Substitutions in a nanobody designed against a carrier domain of tyrocidine synthase 3

Target, the carrier domain of tyrocidine synthase 3 from Brevibacillus parabrevis: APRNEWEAKLAAIWESVLGVEPIGVHDHFFELGGHSLKAMHVISLLQRSFQVDVPLKVLFESPTIAGLAPLVAAAR

Starting nanobody (VHH), numbered sequentially along the chain: EVQLVESGGGLVQAGGSLGLSCSASGLTFSLYMMGWYRQAPGKQREFVARIFEPEIINYADTVKGRFTISRDNAKNTVYLQMNSLKPEDTAVYYCSSRIFGRPAYWGQGTLVTVSS

All structures and binding effects described here are predicted by computation, and none has been measured.

1. I56F, in CDR2, gives a much poorer predicted binder than the starting design. The nanobody's I56 lies against A12, I13 and F50, a hydrophobic patch on the target's helices. With phenylalanine there, no reliable complex emerges, perhaps because a rigid ring is too bulky for the space that isoleucine fills.

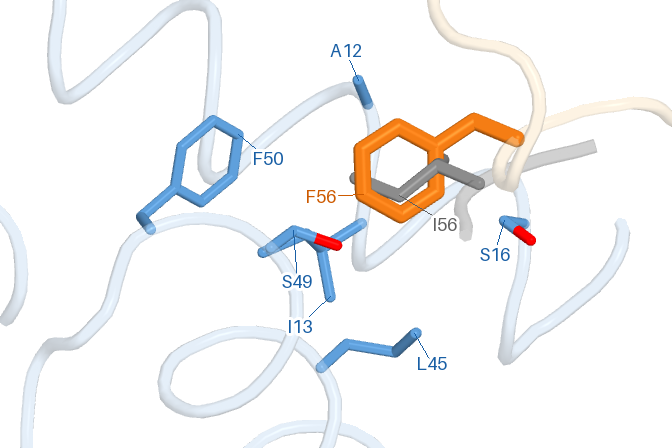
I56F beside target A12, I13, L45 and F50, with the old side chain in gray, the new one in orange and target residues in blue. Throughout, dashed lines are the polar contacts of just the one model drawn; the description keeps to bonds found in a majority of the models.

2. R50N lowers predicted affinity. In CDR2, R50 forms a salt bridge with target E21 and a hydrogen bond to the backbone of target E15. The variant's placement is uncertain, but a short, neutral asparagine is probably a poor partner for this acidic patch.

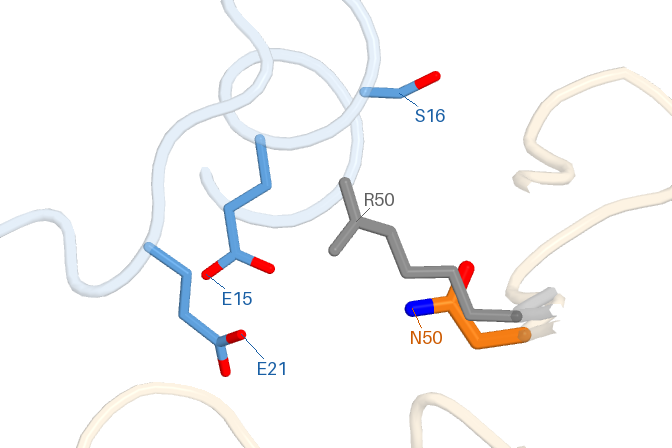
R50N near target E15, S16 and E21.

3. N58Y+F100Y ranks far lower than the starting design. N58, in CDR2, rests on target S16, while F100, in CDR3, spreads over target E7, A11, I23, G24, V25 and I65. Both substitutions add bulk, and the second brings a hydroxyl to a largely nonpolar surface. The variant has no dependable binding mode, and either change could be responsible.

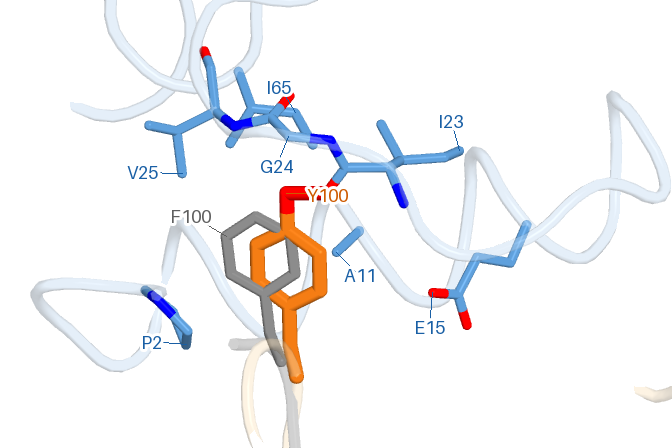
F100Y with target A11, I23, G24, V25 and I65 among its neighbours.

4. F52S is predicted to weaken binding greatly. The ring of F52, in CDR2, covers target K9, A12 and F50. Serine is too small to replace that nonpolar surface, which may be why the modelled nanobody finds no clear position on the target.

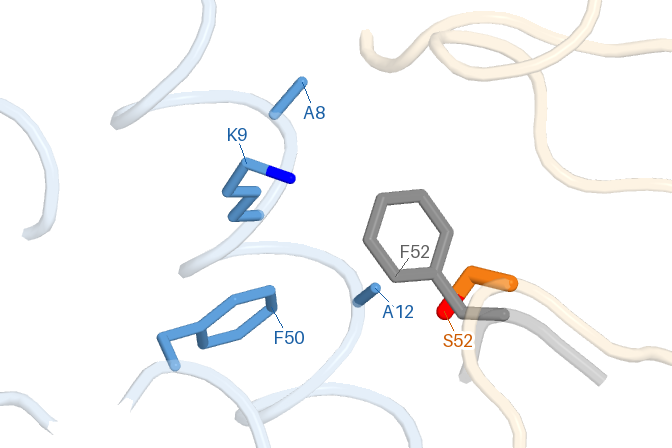
F52S beside target A8, K9, A12 and F50.

5. With R50L+I57T, predicted affinity decreases sharply. Leucine can reproduce neither the salt bridge nor the hydrogen bond of R50, whereas I57, also in CDR2, only grazes target S16. Losing the charge is the likelier cause, given variant 2, but the complex is uncertain and I57T is not tested alone.

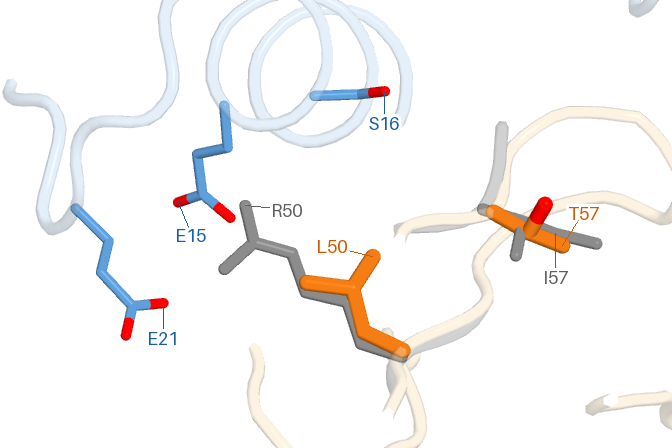
R50L+I57T, laid onto the earlier design's pose, near target E15, S16 and E21.

6. E53T gives a much better predicted binder and becomes the running best. In CDR2, E53 leans on target S49 and F50 without forming a salt bridge. Threonine keeps both contacts and adds a hydrogen bond to S49. A small, neutral side chain with a hydroxyl and a methyl group plausibly suits this serine and aromatic ring better than a carboxylate with no charged partner.

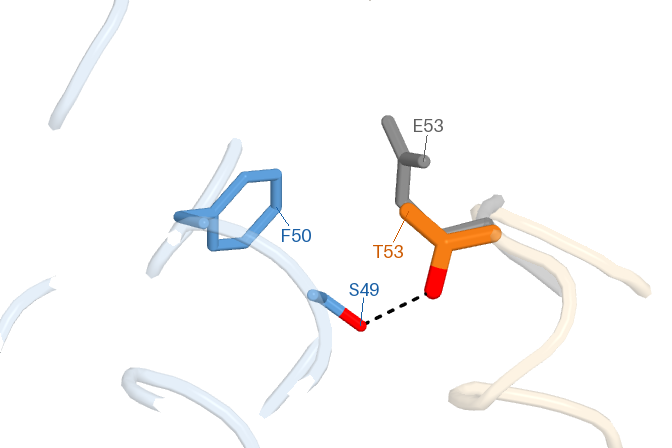
E53T beside target S49 and F50.

7. Added to E53T, F100M ranks higher and is carried forward. Methionine keeps the ring's contacts with target E7, A11, V25 and I65 but gives up A8, I23 and G24, while the neighbouring nanobody residue I99 picks up A8. The smaller footprint does not itself explain the gain, although a flexible side chain may let CDR3 settle more comfortably.

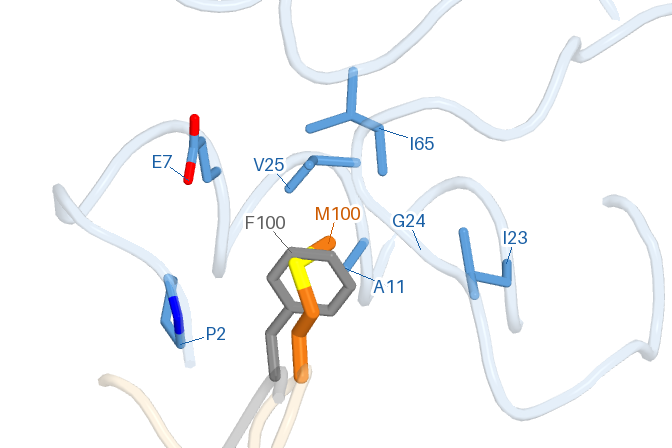
F100M among target residues including E7, A11, V25 and I65.

8. L31R+E55G is a far poorer predicted binder than the running best. L31, in CDR1, touches target E5, and E55, in CDR2, lies along target R48 and hydrogen-bonds to S49. Arginine might pair with E5 but also brings positive charge near target K9, and glycine removes the side chain at 55 altogether. No trustworthy complex is obtained, and the two effects cannot be separated.

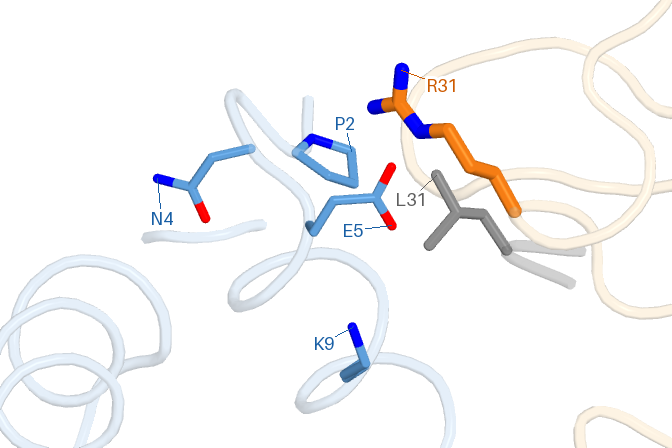
L31R near target P2, N4, E5 and K9.

9. E55F+I99L ranks far below the running best. F55 still meets target R48, but it cannot make the glutamate's hydrogen bond to S49. In CDR3, I99 contacts target P2 and A8, whereas L99 only brushes A8. The nanobody's F52 also loses target F50, and N58 loses its hold on S16, suggesting that the pair disturbs how CDR2 is seated.

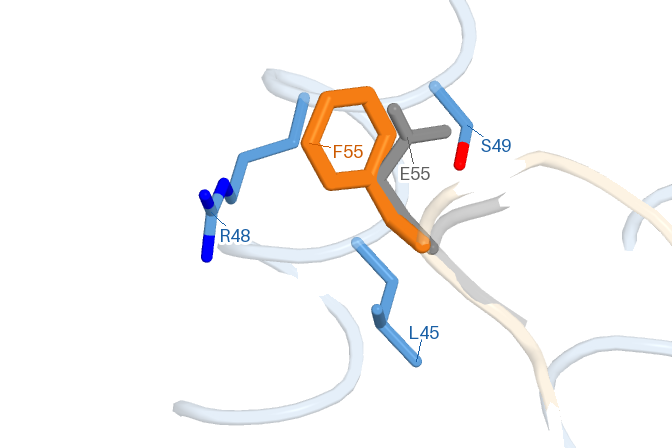
E55F beside target L45, R48 and S49.

10. L31F+T53R is predicted to weaken binding substantially. F31 touches target E5 just as leucine does. R53 remains against target S49 and F50, but its hydrogen bond goes to the backbone of S49 instead of the side chain. Such similar contacts leave the size of the loss unexplained. A long, charged residue may again be awkward at 53, though L31F could equally contribute.

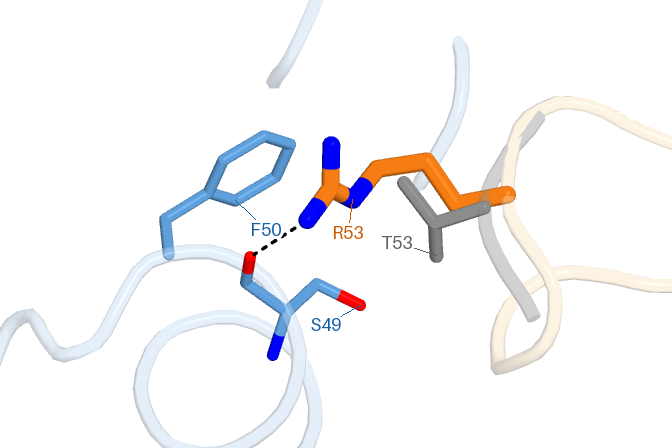
T53R beside target S49 and F50.

11. Predicted affinity increases with R50K+G101D, which joins E53T and F100M in the running best. Beforehand, R50 engages target E15 through a salt bridge and a hydrogen bond to its backbone. Lysine gives up that hydrogen bond but forms salt bridges with both E15 and E21. In CDR3, G101 scarcely reaches target A1, whereas D101 rests on P22 in a target loop. M100 meanwhile trades target V25 and I65 for A8. Pairing with both glutamates is an attractive explanation, but neither substitution is tested alone.

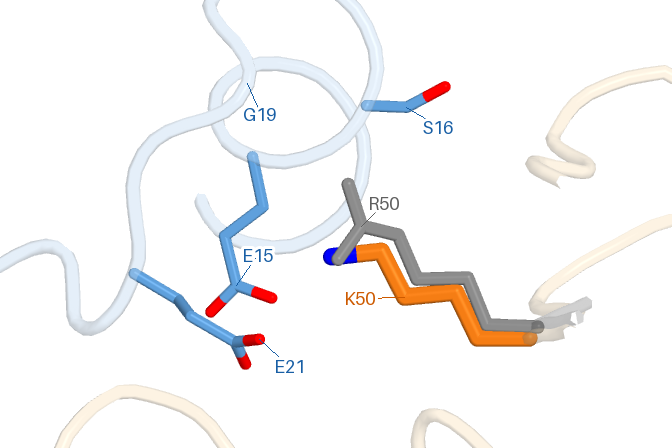
R50K near target E15, S16, G19 and E21.

12. I56F+M100L ranks far lower than this new running best. I56 now sits against target I13, L45 and F50, and the phenylalanine extends that set to S16 and S49. However, the nanobody's F52 shifts from target F50 to A8, and T53 loses both its packing and its hydrogen bond with S49. L100 keeps target E7 and gains V25 but leaves A8 and A11. In line with variant 1, the ring at 56 may crowd its CDR2 neighbours, although the share due to M100L is unknown.

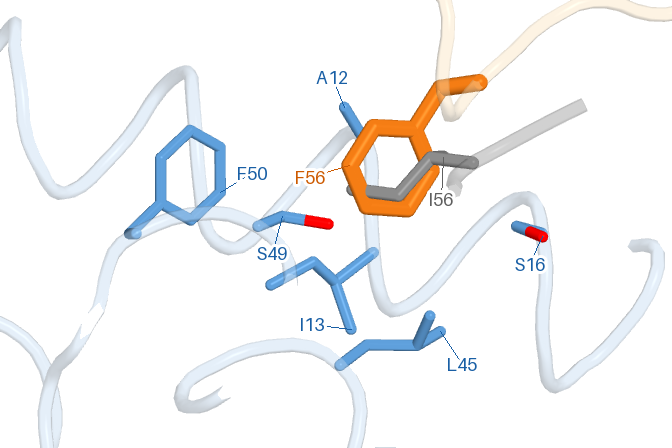
I56F among target A12, I13, S16, L45, S49 and F50.

13. I56P causes a large decrease in predicted affinity. Proline is nonpolar, but it has less reach than isoleucine toward target I13, L45 and F50, and it constrains the CDR2 backbone. Either property could explain why no well-defined complex is found.

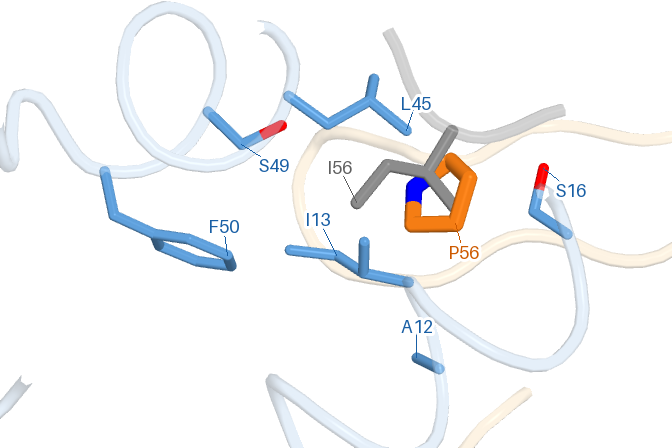
I56P near target I13, L45 and F50.

14. I56D yields a much poorer predicted binder, with no reliable placement on the target. Aspartate would face the hydrophobic side chains of target I13, L45 and F50, where burying a charge should be costly. Together, the substitutions at 56 suggest that both shape and hydrophobicity matter.

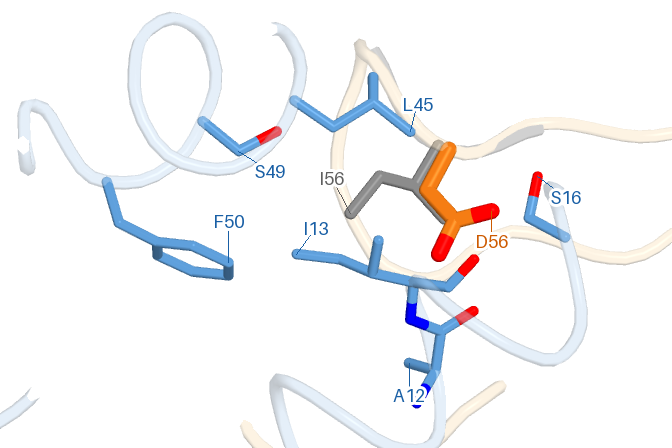
I56D, laid onto the earlier design's pose, near target I13, L45 and F50.

15. M33Y+M100Y is predicted to weaken binding markedly. In CDR1, Y33 keeps the methionine's contact with target A12, adds a hydrogen bond to its backbone and reaches E15. Y100 retains only A11, letting go of target E7 and A8. Elsewhere, K50 loses its salt bridge with target E21, and N58 loses its packing and backbone hydrogen bond with S16. The two rings may displace established contacts worth more than those they add.

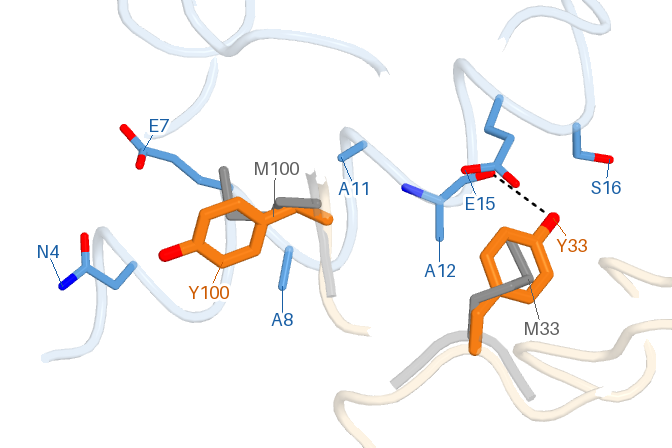
M33Y+M100Y along target residues including E7, A8, A11, A12 and E15.

16. F52D+N58Q ranks well below the running best, by a large margin. D52 forms a salt bridge with target K9 and still touches A12, but it loses F50. N58 hydrogen-bonds to both the side chain and the backbone of target S16, whereas the longer glutamine makes no lasting contact. The backbone of nanobody S30 gains a hydrogen bond to K9, and R98 loses its packing against target E21. The new polar bonds apparently do not make up for the combined losses.

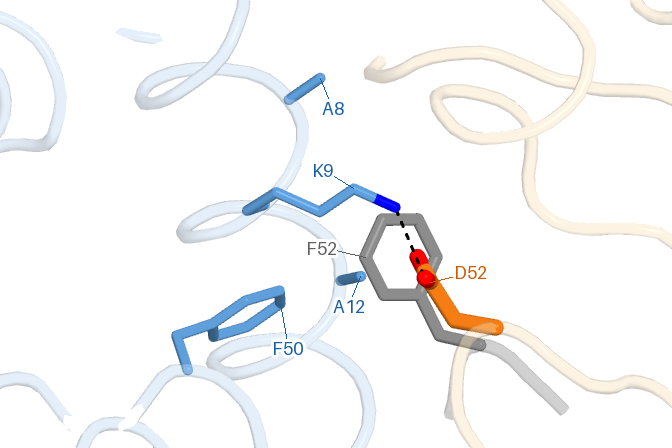
F52D beside target A8, K9, A12 and F50.

17. With F52H, predicted affinity decreases. Histidine stays on target A12 but no longer contacts K9 or F50. The penalty is milder than for the other substitutions at 52, possibly because a flat ring, though smaller and more polar, partly mimics phenylalanine.

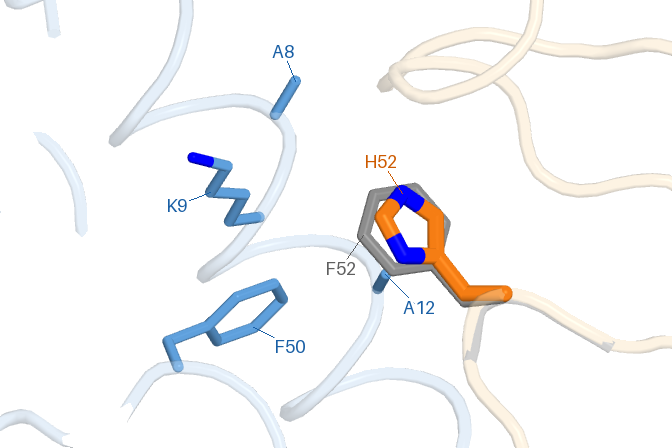
F52H beside target A8, K9, A12 and F50.

18. F52Q is a far poorer predicted binder than the running best. Like histidine, glutamine keeps only target A12, and the nanobody's N58 also loses its hydrogen bond to the backbone of S16. A flexible, polar side chain seems unable to span target K9 and F50 as phenylalanine does.

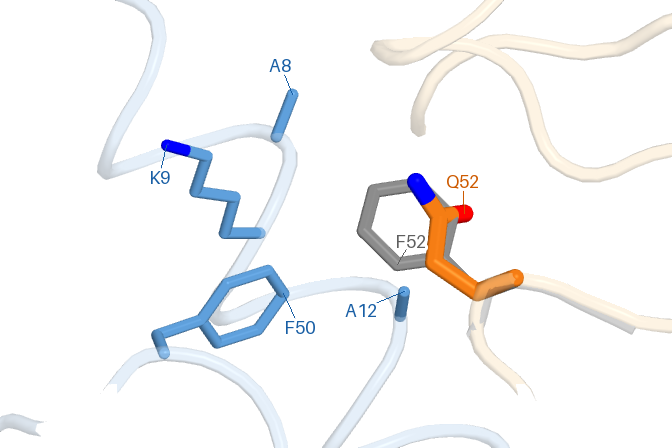
F52Q beside target A8, K9, A12 and F50.

The best design overall is variant 11, which carries R50K+E53T+F100M+G101D. It ranks far higher than the starting design, and its interface is predicted with confidence.

Final nanobody: EVQLVESGGGLVQAGGSLGLSCSASGLTFSLYMMGWYRQAPGKQREFVAKIFTPEIINYADTVKGRFTISRDNAKNTVYLQMNSLKPEDTAVYYCSSRIMDRPAYWGQGTLVTVSS

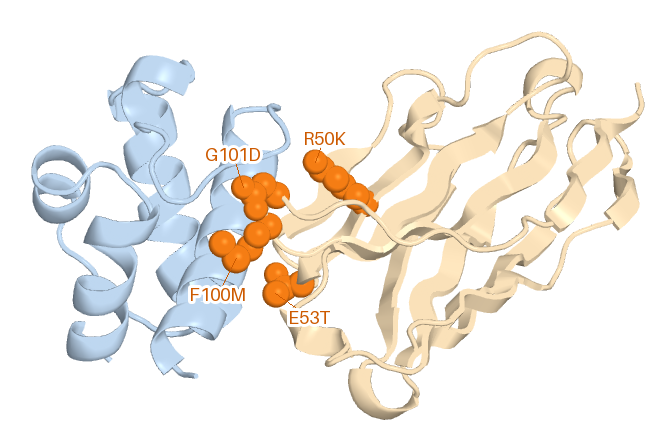
The final complex, with the target in pale blue, the nanobody in pale orange and the side chains that differ from the start as orange spheres.

Against this target, the predictions favor a hydrophobic core supplied by CDR2: phenylalanine at 52 over target K9, A12 and F50, and isoleucine at 56 against target I13, L45 and F50. Beside that core, they favor a small hydrogen-bonding residue, threonine, at 53 for target S49. Position 50 appears to need a positive charge for target E15 and E21, which R98 also engages. In CDR3, methionine is preferred to phenylalanine at 100, where it covers target E7, A8 and A11. Lysine at 50 and aspartate at 101 are supported only as a pair. E55 and N58, which hydrogen-bond to target S49 and S16 respectively, seem worth keeping, as do L31, M33 and I99, although all five are altered only in double variants.

The predictions disfavor small or polar residues at 52, an aromatic ring, proline or aspartate at 56, and neutral residues at 50. Every variant that introduces an aromatic ring ranks lower, even when the ring adds contacts, so extra bulk is best avoided where it could displace the existing packing and polar bonds.